Scientist: The target is a putative ATP-dependent zinc protease domain-containing protein from Algoriphagus: MEKKIIGRKEKISIPEFDLKLAWAKVDTGAYTSSIHAENIQVVEKEGKKVLCFQVLMPDHKSYTGKTLEFEKFREKRVKNSFGQAESRYLIEITFKFAGEEYPAEFTLSDRSSMRNAILLGRKILRNRFLVDVSGFNLAKIYRKKETKV

The starting minibinder is: GKIDIGITGMMVFVAYEDDNGKETFVEVFIEEDENGKWRIVLEVKGKQYILASGLTKSEARRILREIAKIMKKYKDAAKAIIEVAKFIKKVAQ

Predicted starting complex, target first:
């Protein structure tokens, strides 16, 4: 079965974030996918830990400003660029891309100093796609199959 | 034409679409060079062009915000690029 060909930037959808056809960078140098999130905190509600955050930034076309809540998440302790320990949170979402739909894990991080707010790492892409680094939006030809489903 | 836009503190990009559905992807970003100075780079059709260099980070971010306003204003990639170039030429003086 031939792998679909995608470019260096592609549009993705994540229903849990109300994200429809948002631009993401295909980053084969990264293992885990990530999305810019703000005000990331864990709060306790009715005895359960709930991860709360807003995705993207106000100037982004897809920004809603809504506080998203996830009861199921993973936490990793990492060092930031200043050598300080910080928590990074990972959640599973419904990933819609290139006529396919599957569960995928995204890291929430502060990407305000990065060029791209959304990165697609090797884990979400492996065994499904070949990357043409000279192209962009190549996956749009597969979306007609996605909308027919 | 339709447009689609993404902005971060480090990059603006716009997908310009003509009436035939042909998309032109225009990206402008800032980055630090090897000497700690900042530059503004235009990428279109797989090629990169340095628009300005030798900047501080603060200068580069300010110019990027103005470029984002220009790119949002136009629905045609060629016109947007021309106006960005005019703006850069003006601020380089």
């Amino acid at each position: 079965m031939e792998k679909k060909i995608i470019g260096r930037k592609e549009k993705i959808s994540i229903p849990e974030f109300d994200l429809k056809l948002a631009w993401a960078k295909v980053d084969t140098g990264a293992y885990t996918s990530s999305i810019h999130a703000e005000n990331i905190q864990v709060v306790e509600k009715e005895g359960k830990k709930v991860l709360c955050f807003q995705v993207l930034m106000p100037d982004h076309k897809s920004y809603t400003g809504k506080t998203l809540e996830f009861e199921k998440f993973r936490e990793k302790r990492v060092k930031n660029s200043f050598g300080q320990a910080e928590s990074r949170y990972l959640i599973e979402i419904t990933f819609k891309f290139a006529g396919e739909e599957y569960p995928a894990e995204f890291t929430l991080s502060d990407r305000s100093s990065m060029r791209n707010a959304i990165l697609l790492g090797r884990k979400i892409l492996r065994n499904r796609f070949l990357v043409d680094v000279s192209g962009f939006n190549l996956a749009k030809i597969y979306r007609k199959k996605e909308t027919k489903v | 034409g339709k447009i689609d836009i993404g902005i971060t503190g480090m990059m603006v990009f716009v997908a310009y679409e003509d009436d035939n559905g042909k998309e032109t992807f225009v990206e402008v970003f800032i980055e630090e060079d090897e000497n700690g100075k900042w530059r503004i780079v235009l990428e279109v059709k797989g090629k990169q062009y340095i628009l300005a260099s030798g900047l501080t980070k603060s200068e580069a971010r300010r110019i990027l915000r103005e470029i984002a306003k220009i790119m949002k204003k136009y629905k045609d990639a060629a016109k947007a690029i021309i106006e960005v170039a005019k703006f850069i030429k003006k601020v380089a003086q």

Colleague: Every structure and effect here comes from comparing computer predictions, and none is measured.

Scientist: What are glycine 9 to threonine and phenylalanine 29 to aspartate, together, likely to do to binding?

Colleague: Likely diminish it. The binder's Gly9, in a loop, has no stable target contact, while Phe29, on the third strand, rests against the target's Arg115. The variant cannot be placed reliably on the target. Losing the ring or stiffening the loop could be responsible, but the swaps come together, so we can't tell.

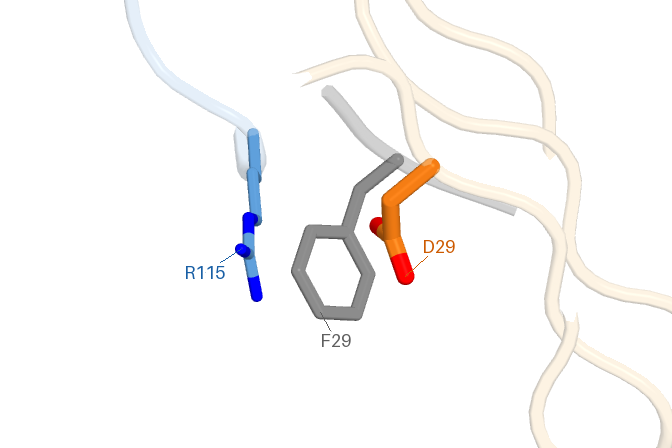
Phenylalanine 29 to aspartate near Arg115, with the old side chain gray, the new one orange and target residues blue. Dashes in these pictures mark polar contacts in a single prediction; the text counts only contacts that most of the models share.

Scientist: Does aspartate 4 to tryptophan retain, exceed or fall short of the incumbent's binding? The incumbent, our best so far, is still the starting design.

Colleague: It is predicted to fall short. Asp4, on the binder's first strand, forms salt bridges with the target's Lys11 and Lys61 and lies against its Trp23. With tryptophan, the binding position becomes uncertain, probably because a bulky neutral ring cannot pair with those lysines.

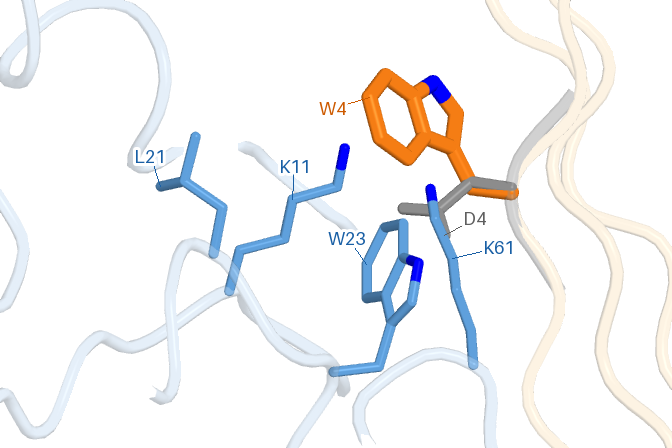
Aspartate 4 to tryptophan, overlaid on the earlier pose near the target's Lys11, Trp23 and Lys61.

Scientist: Glutamate 43 to arginine: good idea or bad idea for binding?

Colleague: Neither, really. Predicted binding holds about steady, and the incumbent stays. Glu43, on the binder's fourth strand, has no consistent target contact to lose. The variant's placement is uncertain, though, so this is weak evidence that arginine suits the spot.

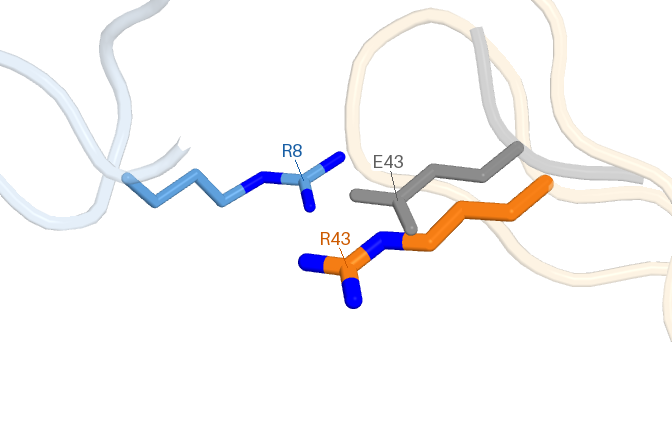
Glutamate 43 to arginine, with the target's Arg8.

Scientist: What is phenylalanine 13 to arginine likely to do?

Colleague: Likely weaken binding. Phe13, on the binder's second strand, sits against the target's Trp23, and with arginine no dependable arrangement emerges. I infer that this patch prefers an aromatic partner to a flexible positive one, especially with the target's Lys9 nearby.

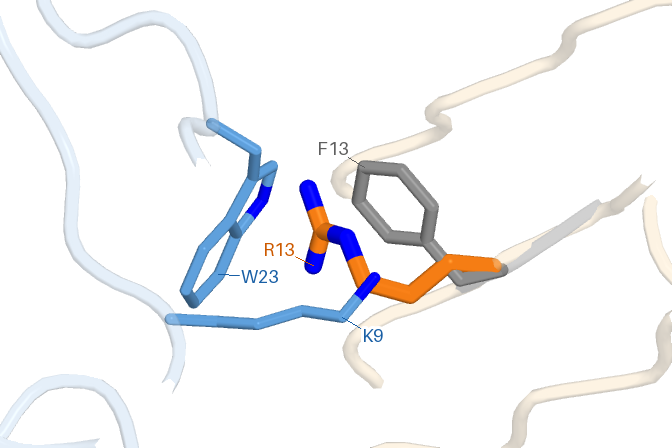
Phenylalanine 13 to arginine, overlaid on the earlier pose beside the target's Lys9 and Trp23.

Scientist: How does phenylalanine 29 to leucine compare with the incumbent?

Colleague: Its predicted binding falls short. The binder's Phe29 leans on the target's Arg115, whereas the leucine variant has no clear docking position. Leucine is still hydrophobic, so the missing ingredient may be the flat aromatic face, which can attract an arginine's positive charge.

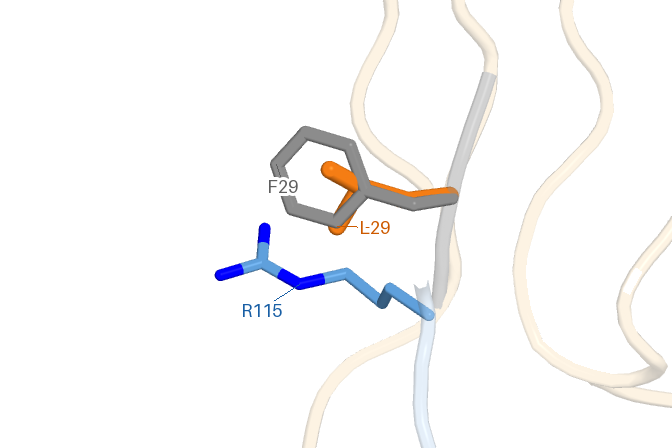
Phenylalanine 29 to leucine, overlaid on the earlier pose at the target's Arg115.

Scientist: Is isoleucine 3 to leucine a good idea or a bad one?

Colleague: Neither; modelled binding is about the same, so it isn't kept. Position 3 is on the binder's first strand, and neither side chain makes lasting contact with the target. Such a conservative swap presumably leaves the interface undisturbed.

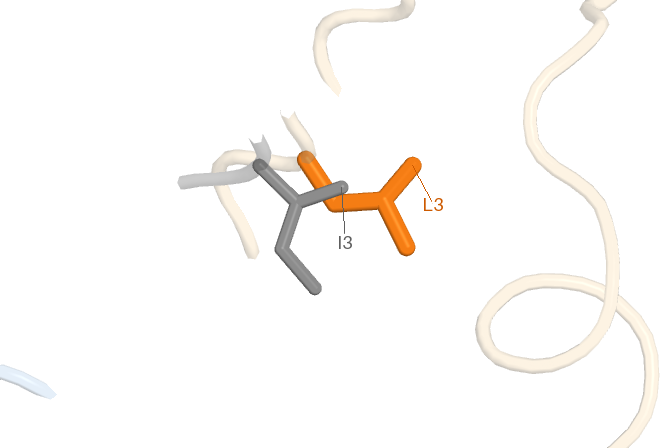
Isoleucine 3 to leucine, with no target residue close enough to draw.

Scientist: What should we expect from glutamate 27 to arginine?

Colleague: Likely weaker binding. Glu27, on the binder's third strand, makes salt bridges with the target's Arg8 and Lys9. After the swap, the model is unsure where the binder sits. Reversing the charge plausibly turns attraction into repulsion.

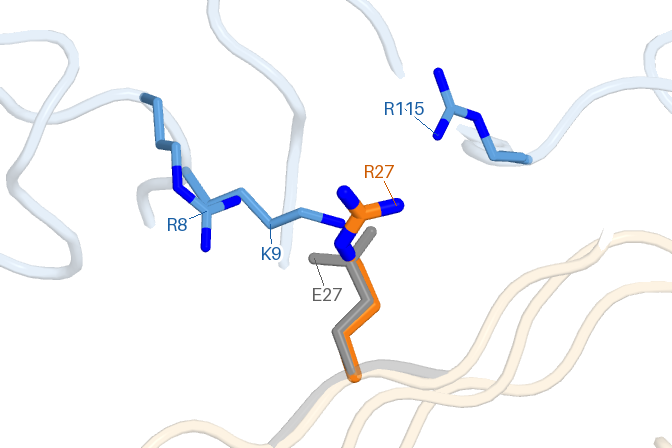
Glutamate 27 to arginine, overlaid on the earlier pose near the target's Arg8, Lys9 and Arg115.

Scientist: Take aspartate 4 to tryptophan with isoleucine 30 to aspartate. Does that match, beat or trail the incumbent?

Colleague: It trails in predicted binding. The binder gives up the acid that pairs with the target's Lys11 and Lys61, and its placement is doubtful. Ile30, on the third strand, has no regular target contact. The tryptophan is unfavorable alone, so we learn little about position 30, except that aspartate there offers no rescue.

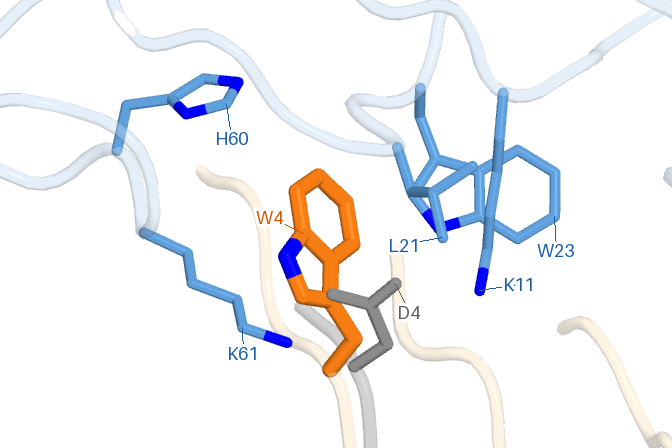
Aspartate 4 to tryptophan, overlaid on the earlier pose among the target's Lys11, Trp23, His60 and Lys61.

Scientist: Phenylalanine 25 to arginine: good or bad for binding?

Colleague: Bad; predicted binding drops. Phe25, on the binder's third strand, nestles against the target's Lys9, Trp23 and Phe136. The arginine variant yields no trustworthy complex. It probably fills that aromatic patch poorly while bringing positive charge close to the lysine.

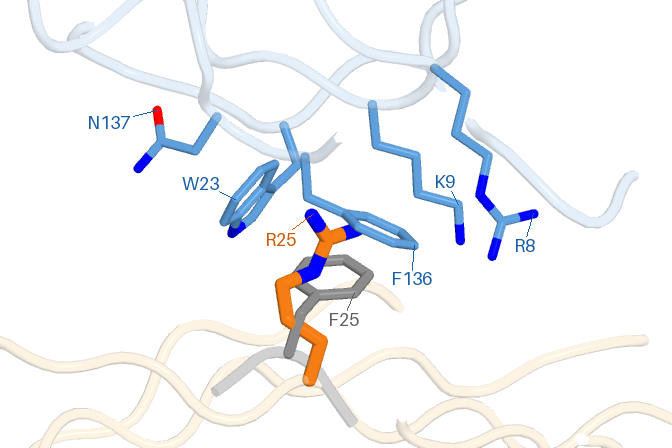
Phenylalanine 25 to arginine, with the target's Lys9, Trp23 and Phe136.

Scientist: What is glutamate 27 to phenylalanine likely to do to binding?

Colleague: Likely reduce it. The binder again loses the acid that pairs with the target's Arg8 and Lys9, and its position is unresolved. Phenylalanine is neutral, which suggests that losing the negative charge is costly even without added repulsion.

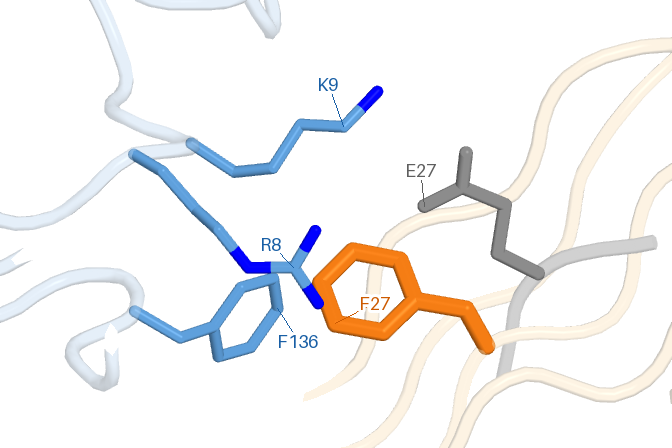
Glutamate 27 to phenylalanine, with the target's Arg8, Lys9 and Phe136.

Scientist: Does glutamate 23 to arginine retain, exceed or fall short of the incumbent's binding?

Colleague: It roughly retains it in the prediction, without displacing the incumbent. Glu23, on the binder's third strand, lies against the target's Phe136, and arginine does too, perhaps because both are long. The new charge sits near the target's positive Lys140, at no evident cost.

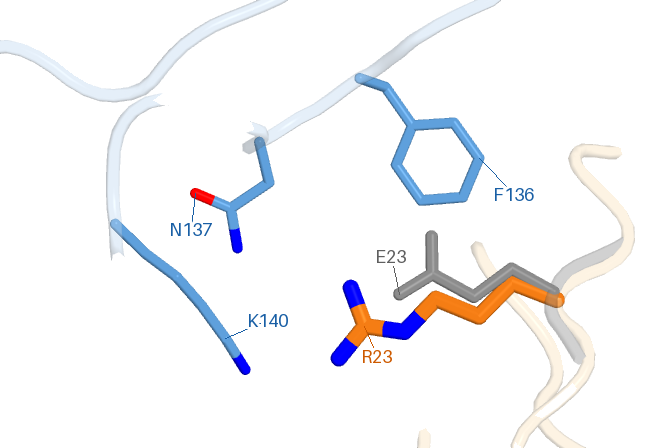
Glutamate 23 to arginine near the target's Phe136, Asn137 and Lys140, with the old binder overlaid on the new pose.

Scientist: Glutamate 27 to proline: good idea or bad?

Colleague: Bad, as binding is expected to drop. Proline cannot form the binder's salt bridges to the target's Arg8 and Lys9, and no convincing placement remains. It may also distort the strand, but lost negative charge is what all the swaps here share.

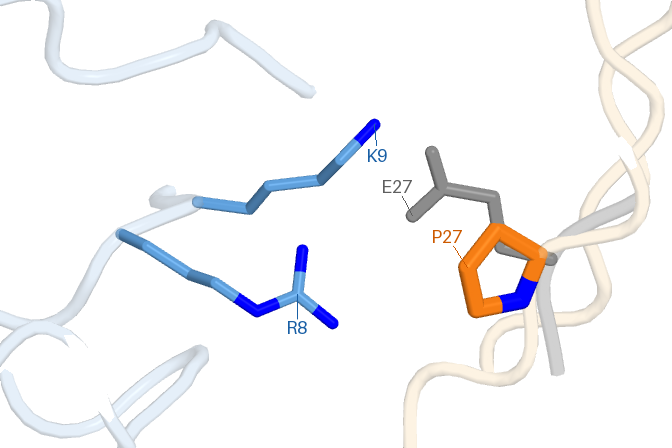
Glutamate 27 to proline, overlaid on the earlier pose beside the target's Arg8 and Lys9.

Scientist: What is methionine 11 to aspartate likely to do?

Colleague: Likely enhance binding by a large margin, making this the new incumbent. Met11, on the binder's second strand, simply rests against the target's Arg115. Aspartate keeps that contact and adds salt bridges to Arg115 and Lys9, so matching the local positive charge probably explains the gain.

Elsewhere, the binder's Asp4 gains a backbone hydrogen bond with the target's Trp23, and Phe13 reaches the target's Phe136. The binder's Phe25 trades contact with the target's Lys9 for contact with Asn137.

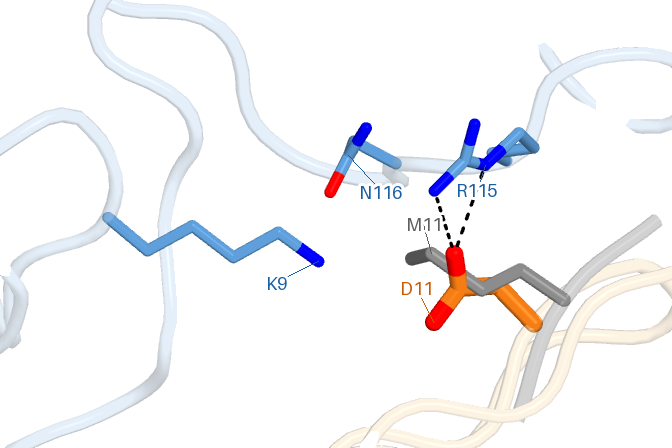
Methionine 11 to aspartate, with the target's Lys9, Arg115 and Asn116.

Scientist: With Asp11 carried forward, how does glutamate 23 to aspartate compare?

Colleague: It falls short in predicted binding. In this incumbent, the binder's Glu23 hydrogen-bonds to the target's Asn137 and forms a salt bridge with Lys140. Aspartate keeps the bridge but loses the hydrogen bond, probably because it is shorter. Arginine's neutral result also fits reach mattering more than charge, though that comes from the starting design.

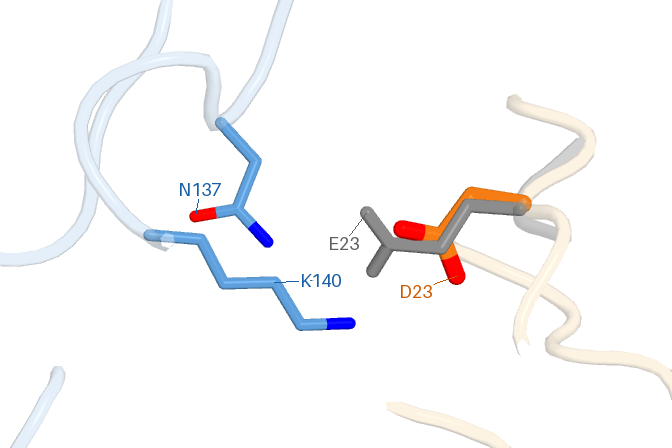
Glutamate 23 to aspartate, with the target's Asn137 and Lys140.

Scientist: Glycine 6 to aspartate: good idea or bad?

Colleague: Good; predicted affinity rises, and it becomes the incumbent. Gly6, on the binder's first strand, only grazes the target's Trp23. Aspartate settles against Trp23 and Lys9 and forms a salt bridge with that lysine. The binder's Asp11 and Glu27 lose their own bridges to Lys9, and Asp4 exchanges its backbone hydrogen bond with Trp23 for another to the same residue. The benefit may therefore come from a snugger fit as much as from charge.

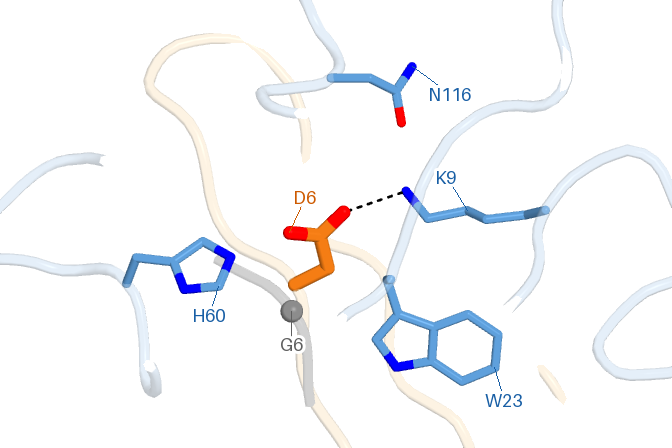
Glycine 6 to aspartate, with the target's Lys9, Trp23 and His60.

Scientist: On top of that, what are isoleucine 5 to tyrosine and phenylalanine 29 to tryptophan likely to do?

Colleague: Likely strengthen binding, so both are kept. Ile5, on the binder's first strand, just brushes the target's Trp23 and Lys61, whereas tyrosine lies against Lys61. Trp29 preserves the contact with the target's Arg115, using a broader ring. Meanwhile, the binder's Thr8 and Ala15 lose contact with the target's Asn116 and Trp23, respectively. Aromatic faces often suit positive side chains, but neither swap can be credited alone.

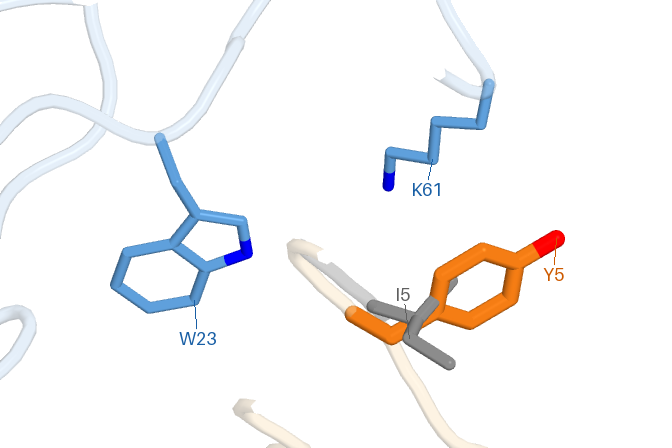
Isoleucine 5 to tyrosine, with the target's Trp23 and Lys61.

Scientist: Which design is best overall?

Colleague: This one, with Tyr5, Asp6, Asp11 and Trp29. Its interface is confidently modelled, and its predicted binding is far better than the starting design's.

Its sequence is: GKIDYDITGMDVFVAYEDDNGKETFVEVWIEEDENGKWRIVLEVKGKQYILASGLTKSEARRILREIAKIMKKYKDAAKAIIEVAKFIKKVAQ

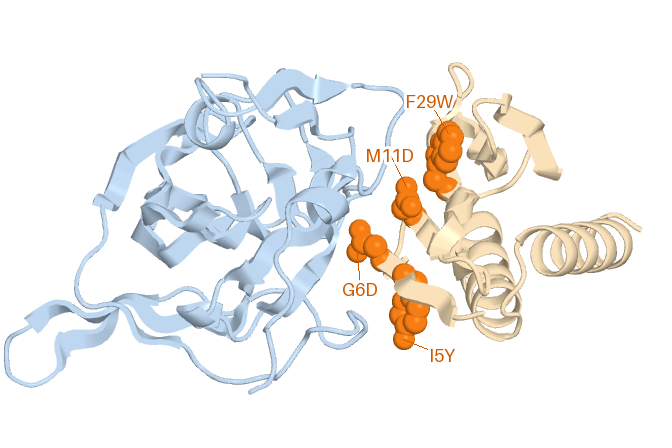
The final complex, with the target pale blue, the binder pale orange and side chains that differ from the start as orange spheres.

Scientist: So what does this target want from a binder?

Colleague: The predictions favor acids facing its lysines and arginines. In the final model, the binder's Asp4 pairs with the target's Lys11 and Lys61, Asp6 with Lys9, and Asp11 and Glu27 with Arg115. Glu23 needs its length, apparently, to reach the target's Asn137 as well as Lys140. The binder's Glu43 also pairs with the target's Arg8, though its importance is unclear.

They also favor aromatic rings: the binder's Phe13 and Phe25 across the target's Trp23 and Phe136 patch, a ring at 29 against Arg115, and possibly Tyr5 against Lys61. The binder's Thr8 and Met10 engage the target's loop around Arg115, but neither is varied here.

What the predictions disfavor is removing the binder's acids at 4 or 27, shortening Glu23, putting arginine at 13 or 25, or exchanging the ring at 29 for leucine.